The target is a bacterial protein containing a nucleotidyltransferase domain, and the sequence used here may cover just one domain of it. Its site is a mostly helical surface of hydrophobic and charged side chains, and the binder is a nanobody.

Target sequence: MSAVSTTQLASRPAEVVREVARLAKEIFGQDVEVLWFGSWPRERARPHSDLDVAISAGRPIPPDKMGLLRDAVGEVPTLYEVDLVDLHAVGDRLKTEILRHGVRL

Starting nanobody: DVQLVESGGGLVQPGGSLRLSCAASESISRFNLLAWYRQGPGEQRELVAVILRRGKTHYADSVKGRFTISRDNAKNMVYLLMSNLRPEDTAVYYCNRINAGPWGQGTQVTVSS

Co-folded model of the target and the binder:
């Protein structure tokens, strides 16, 4: 898991994903892992690129609990689209990529 | 830190109504998610209703359409209005922030003929 750079930590996208992580830990517990993945932490993002956030709760998240998180994230004041992913409900290839390149939040 | 005190429980007949109250020791306006839980005899505590800072609500399927959660930030109160009560709603009801400890004493609701 890669460390977030100093520049990336100060960016608006990083502020948003840190708030998403806080909400996820509030809803699922402090032991849940939250990973920022996709183009932003790999420094390939365009200005309007989505924010991709994965949640690892140790098992697949029930749809009603994921719905609660989506609603809570919808209250975050941002223009970025936040794509929430359940790490335990994706295919093995994507899971491996998230674990290899994701930034723990 | 924040103390939440539940009240308003009691014995009620099936089909009846109750309003539960939850008084907070601090301003609730800064909390994103506030919730009611319940724990029936020999059961695990389950989430019943959630209210978000901006007022959106979520309910367990078993209570949807019968229970209403609300918050009054000015009074530091969270409420649960329960209608059309069933024996299965018998439980100790708790108010808390989502996944926060510690728990209060709760308030007993008993639905019986």
């Amino acid at each position: 898991m890669s460390a977030v750079s100093t520049t990336q930590l100060a960016s608006r996208p990083a502020e948003v994903v840190r708030e998403v992580a806080r909400l996820a830990k509030e809803i699922f517990g402090q032991d849940v892992e939250v990973l920022w993945f996709g183009s932003w932490p790999r420094e390939r993002a365009r200005p309007h690129s989505d924010l991709d956030v994965a949640i690892s709760a140790g098992r697949p998240i029930p749809p009603d609990k994921m719905g609660l998180l989506r609603d809570a994230v919808g209250e975050v004041p941002t223009l970025y689209e936040v794509d929430l992913v359940d790490l335990h409900a994706v295919g093995d290839r994507l899971k491996t990529e998230i674990l290899r390149h994701g930034v723990r939040l | 830190d924040v103390q939440l005190v539940e009240s308003g429980g009691g014995l009620v007949q099936p089909g009846g109504s109750l309003r539960l109250s939850c008084a907070a020791s601090e301003s609730i306006s800064r909390f994103n998610l506030l919730a009611w839980y319940r724990q029936g005899p020999g059961e695990q505590r389950e989430l019943v209703a959630v209210i978000l800072r901006r007022g959106k609500t979520h309910y367990a399927d078993s209570v949807k359409g019968r229970f209403t959660i609300s918050r009054d930030n000015a009074k530091n109160m969270v409420y649960l209005l329960m209608s059309n009560l069933r024996p299965e709603d018998t439980a100790v009801y708790y108010c808390n922030r989502i996944n926060a400890g510690p728990w209060g004493q709760g308030t007993q609701v008993t639905v019986s003929s």

Every structure here is a model, and every effect on binding comes from a calculation rather than an experiment. Residues are numbered sequentially along each chain, not by an antibody scheme.

At the start, the nanobody's CDR1 places Asn32 against target Leu23, and Leu33 against target Glu26, Ile27 and Leu68. CDR2 covers target Leu68, Asp71, Ala72 and Glu75, while Asn99 in CDR3 hydrogen-bonds to the backbone of target Ile27. Each mutant is compared with the parent sequence, meaning the best design so far.

## Mutant 1: R53L

R53L leaves the predicted stability essentially unchanged. In CDR2, arginine and leucine alike only graze target Glu75, so the positive charge appears to contribute little. The parent sequence keeps Arg53.

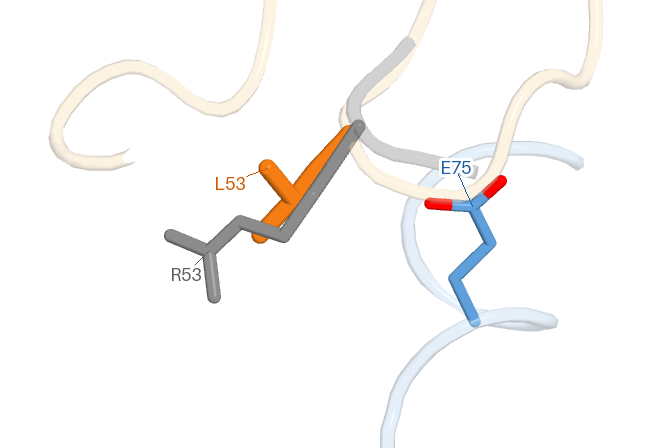
R53L beside target Glu75, with the old side chain gray, the new one orange and the target blue. Dashes in these pictures mark polar contacts in a single prediction; the text follows the consensus of the predictions, so the two can differ.

## Mutant 2: I98V

I98V is computed to be neutral and is not kept. This CDR3 residue has only marginal contact with target Glu26 and Ile27 before and after, which probably explains why trimming a carbon matters so little.

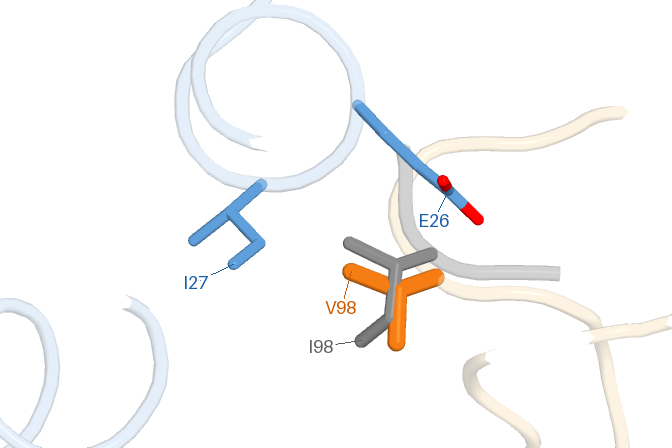
I98V with target Glu26 and Ile27.

## Mutant 3: L52R and N99D

Together, L52R and N99D are predicted to destabilize the complex severely. Binder Leu52 normally rests against target Asp71, Ala72 and Glu75, and Asn99 bonds to the target's Ile27 backbone. The mutant cannot be placed reliably. Arginine may fit poorly despite the nearby acids, and aspartate lacks asparagine's hydrogen-bond donor, but their effects cannot be separated.

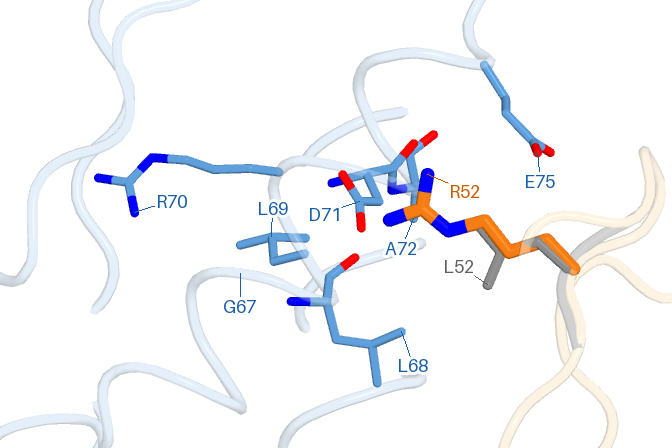
L52R laid onto the parent's pose, near target Leu68, Asp71, Ala72 and Glu75.

## Mutant 4: G55F

G55F makes no appreciable computed difference, so glycine stays. Either residue at this CDR2 position scarcely reaches target Glu75, suggesting that the added ring finds nothing to cover.

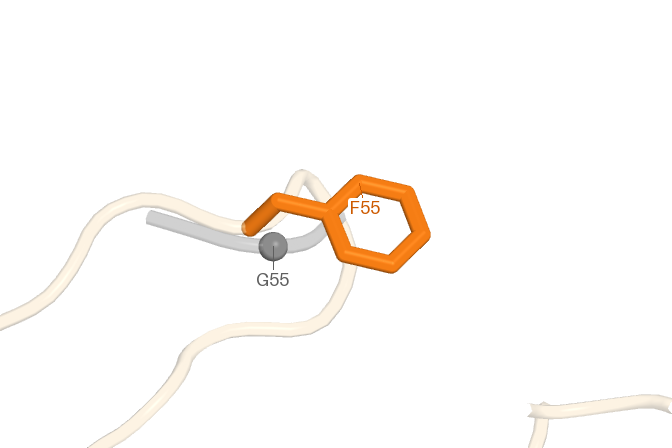
G55F, with no target residue close enough to be drawn.

## Mutant 5: N32R and R54G

The pair N32R and R54G is computed to be favorable and enters the parent sequence. Binder Arg32 retains the contact with target Leu23, reaches Ala72, forms a salt bridge with Glu19 and hydrogen-bonds to the Glu75 backbone. Binder Gly54 gives up arginine's side-chain contacts with Glu75 but keeps the hydrogen bond made by its own backbone. A long, positive side chain plausibly suits these acidic surroundings, although neither substitution is tested alone.

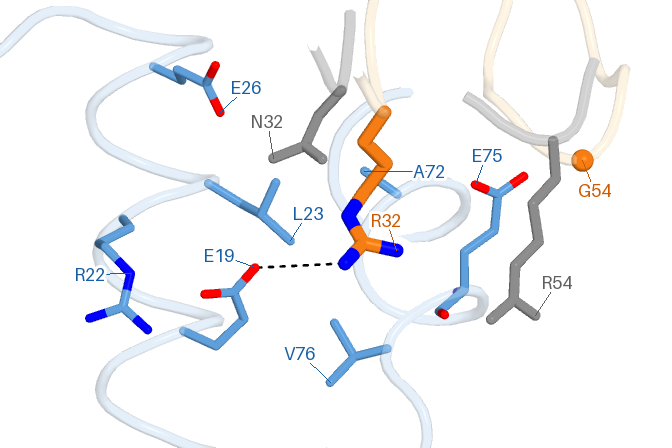
N32R and R54G with target Glu19, Leu23, Ala72 and Glu75.

## Mutant 6: V50L

V50L is computed to be strongly unfavorable. Val50 in CDR2 sits against target Leu68, whereas the leucine mutant has no dependable binding geometry. Both side chains are hydrophobic, so the likely problem is length or shape.

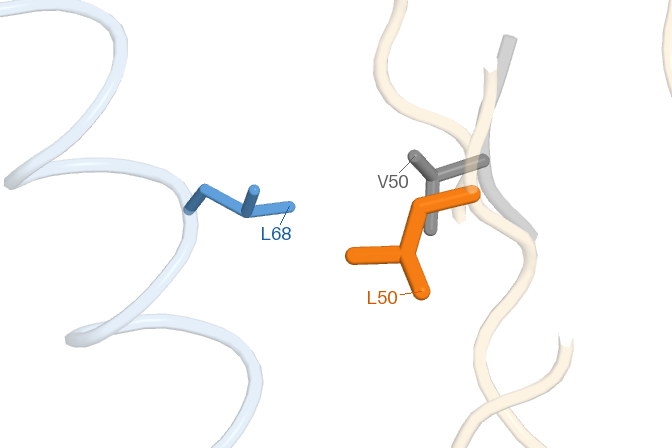
V50L with target Leu68.

## Mutant 7: L52R and K56R

A large destabilization is predicted for L52R with K56R. In the parent sequence, Leu52 and Lys56 both lie against target Asp71, and the lysine forms a salt bridge with it. The mutant's placement is uncertain. K56R preserves the charge, and L52R also appears in mutant 3, so suspicion falls on position 52, without proof.

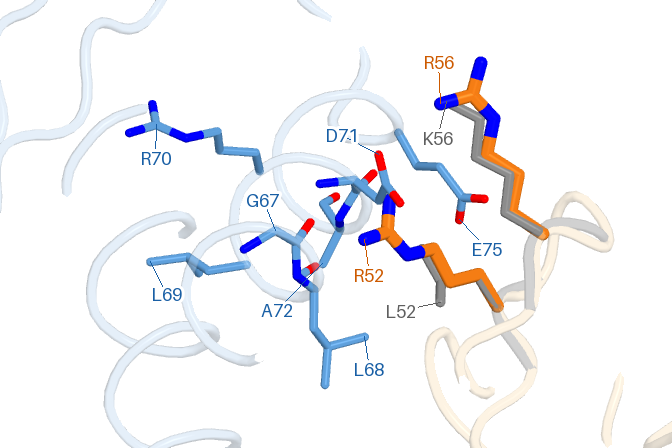
L52R and K56R laid onto the parent's pose, near target Leu68, Asp71, Ala72 and Glu75.

## Mutant 8: H58Y

H58Y is predicted to destabilize the complex greatly. His58 in CDR2 touches target Leu68 and, in the current parent sequence, hydrogen-bonds to target Asp71. No convincing arrangement emerges with tyrosine, whose larger ring may hold its polar group in the wrong place.

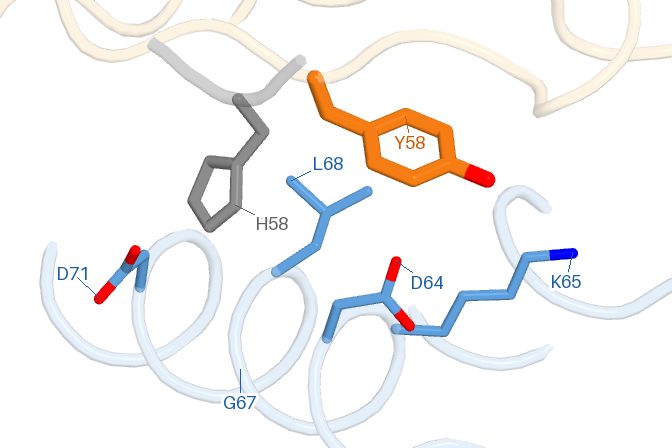
H58Y with target Asp64, Lys65, Leu68 and Asp71.

## Mutant 9: L52E and G54A

Combining L52E with G54A is computed to be highly unfavorable. The model offers no trustworthy contacts, but glutamate would put a negative charge between target Asp71 and Glu75, where repulsion is plausible. Alanine might also disturb the binder's backbone bond to Glu75.

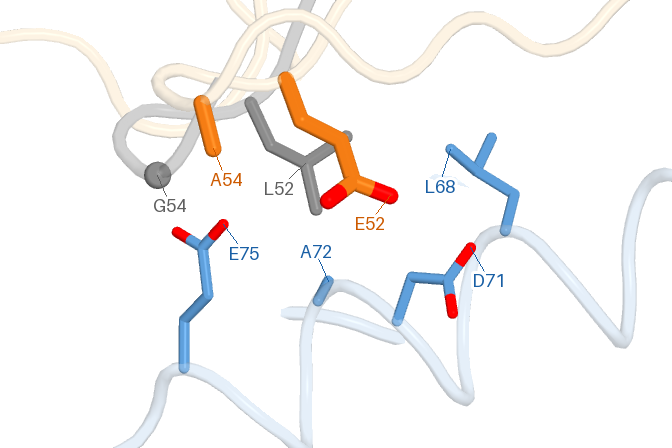
L52E and G54A with target Leu68, Asp71, Ala72 and Glu75.

## Mutant 10: V50N and G55T

V50N plus G55T is predicted to destabilize the complex sharply, leaving its geometry unresolved. Asparagine would present a polar amide to target Leu68 in place of valine's hydrocarbon. Binder position 55 hardly meets the target and accepts phenylalanine in mutant 4, making V50N the likelier cause, though threonine could alter the loop.

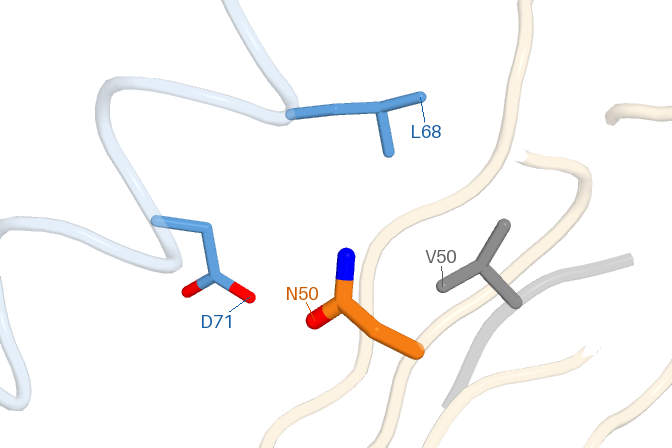
V50N with target Leu68 and Asp71.

## Mutant 11: H58L

The computed effect of H58L is very unfavorable, and the nanobody's position becomes unclear. Leucine could in principle still touch target Leu68, but it cannot replace histidine's hydrogen bond to target Asp71. Hydrophobicity alone seems insufficient here.

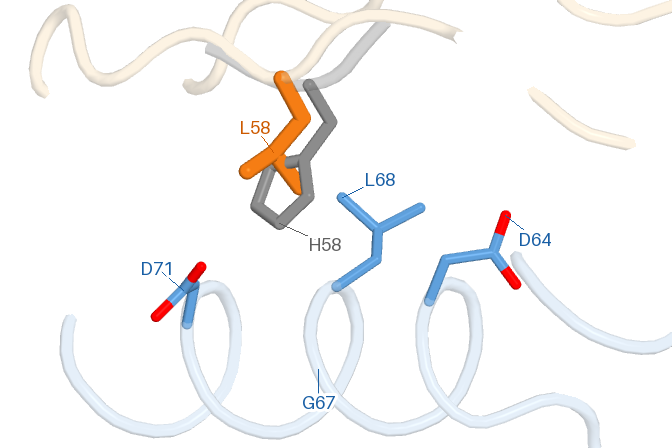
H58L with target Asp64, Gly67, Leu68 and Asp71.

## Mutant 12: I98P

I98P is predicted to stabilize the complex and is carried forward. Binder Ile98 by now rests against target Glu26, and proline does the same, while binder Arg32 loses its contact with target Ala72. These contacts do not explain the gain. Proline restricts the backbone and may hold CDR3 in a useful shape.

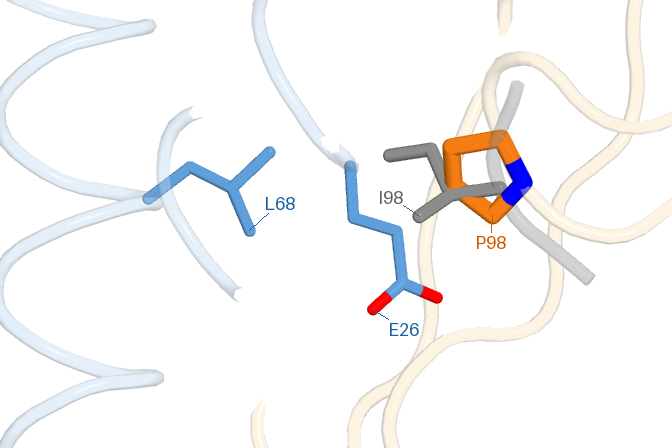
I98P with target Glu26 and Leu68.

## Mutant 13: L52Y and G54S

L52Y with G54S is computed to be much less favorable than the parent sequence. Binder Leu52 now nestles among target Leu68, Asp71, Ala72 and Glu75, with Gly54 bonded to Glu75 alongside. The mutant yields no reliable model of the complex. Tyrosine may be too bulky, though serine could share the blame.

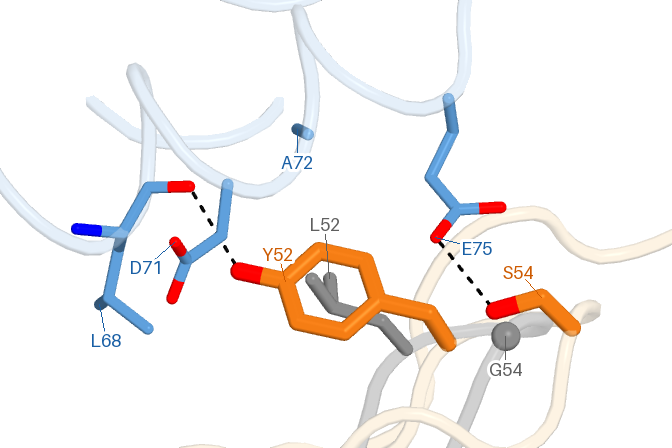
L52Y and G54S with target Leu68, Asp71, Ala72 and Glu75.

## Mutant 14: L52I

With L52I, predicted stability stays about level, and leucine is retained. Isoleucine meets the same target residues, although binder Leu33 loses touch with target Leu68. The position appears to tolerate different branching when size and hydrophobicity are conserved.

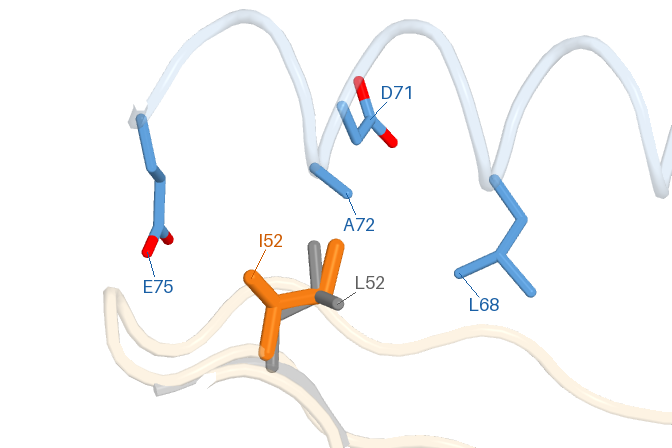
L52I with target Leu68, Asp71, Ala72 and Glu75.

## Mutant 15: L52F

L52F is predicted to destabilize the complex markedly. Phenylalanine keeps leucine's target neighbors, and binder Lys56 gains contact with target Glu75, but the backbone hydrogen bond from binder Gly54 to Glu75 disappears. The ring may push the loop out of position, so touching the same residues need not mean fitting equally well.

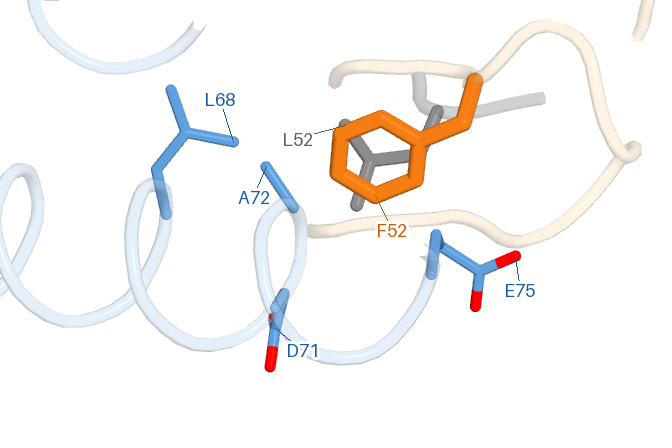
L52F with target Leu68, Asp71, Ala72 and Glu75.

## Mutant 16: H58F

H58F is computed to be strongly unfavorable. The ring spreads over target Asp64, Lys65 and Leu68 but forfeits the hydrogen bond to Asp71. Elsewhere, binder Asn99 gains contact with target Glu26, and binder Leu33 leaves target Leu68. Taken with the tyrosine and leucine results, this suggests that histidine's compact, polar ring matters more than extra surface.

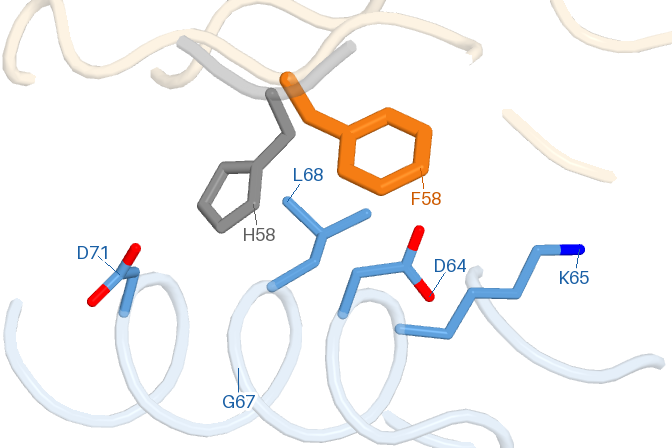
H58F with target Asp64, Lys65, Leu68 and Asp71.

## Mutant 17: R32L and G54T

R32L and G54T together are predicted to destabilize the complex. Binder Leu32 touches target Leu23, Ala72 and Glu75 but cannot keep the salt bridge to Glu19. Binder Thr54 contacts and hydrogen-bonds to Glu75, replacing glycine's backbone bond, and Leu33 again loses target Leu68. Any of these losses might outweigh the new packing.

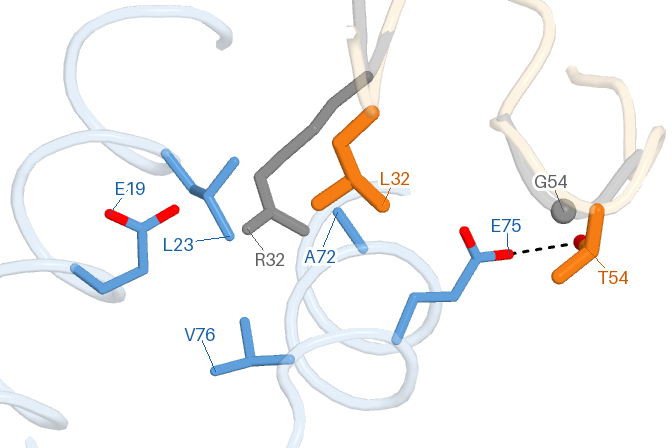
R32L and G54T with target Glu19, Leu23, Ala72 and Glu75.

## Mutant 18: L52Y

On its own, L52Y is computed to be highly unfavorable, with no well-defined placement on the target. The serine in mutant 13 is therefore not needed for a large loss. As with phenylalanine, the ring probably exceeds the room available beside target Leu68 and Ala72.

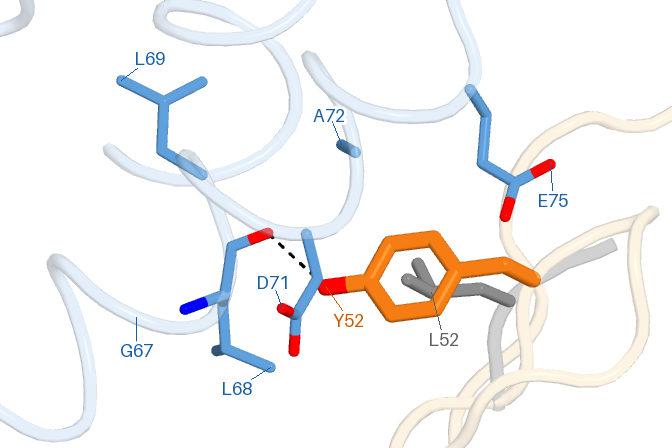
L52Y with target Leu68, Asp71, Ala72 and Glu75.

## Mutant 19: R53L

In the current parent sequence, R53L is predicted to stabilize the complex, and it is kept. Binder position 53 still only brushes target Glu75. However, binder Arg32 switches its salt bridge from target Glu19 to Glu75 and settles against Ala72 and Glu75. Removing a nearby positive charge may let Arg32 move in. That would fit the neutral result in mutant 1, where position 32 is asparagine.

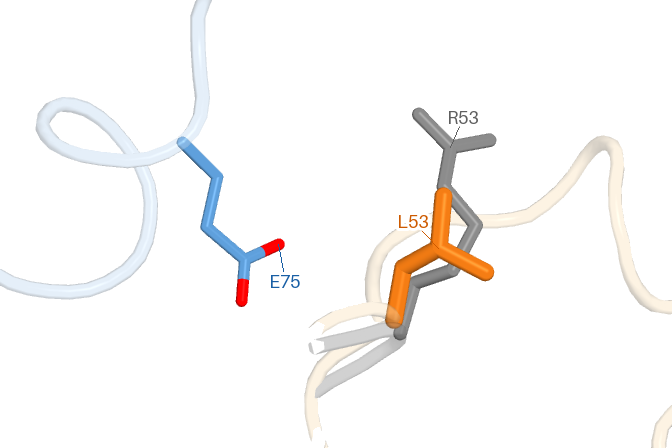
R53L with target Glu75.

## What this target wants

The best design carries N32R, R53L, R54G and I98P: DVQLVESGGGLVQPGGSLRLSCAASESISRFRLLAWYRQGPGEQRELVAVILLGGKTHYADSVKGRFTISRDNAKNMVYLLMSNLRPEDTAVYYCNRPNAGPWGQGTQVTVSS

It is computed to be far more favorable than the starting nanobody, although its interface is modelled with only moderate confidence.

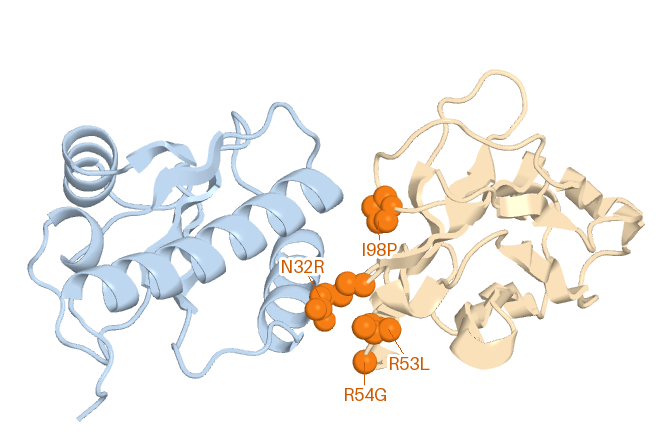
The final complex, with the target pale blue, the binder pale orange and the side chains that differ from the start as orange spheres.

The predictions favor closely fitted aliphatic side chains around target Leu68: binder Leu33, Val50, and leucine or isoleucine at 52. Beside these, they favor polar partners for the target's acids, with binder Lys56 and His58 engaging Asp71, and Arg32 and the Gly54 backbone engaging Glu75. With Arg32 present, leucine is preferred to arginine at binder position 53. In CDR3, Pro98 rests on target Glu26 while Asn99 bonds to the backbone of Glu26 and Ile27.

On the binder, the predictions argue against lengthening Val50, placing an aromatic ring at 52, or exchanging His58 for leucine or a larger ring. Charge at 52, a polar residue at 50 and loss of Arg32 also look unfavorable, though that evidence comes only from paired substitutions.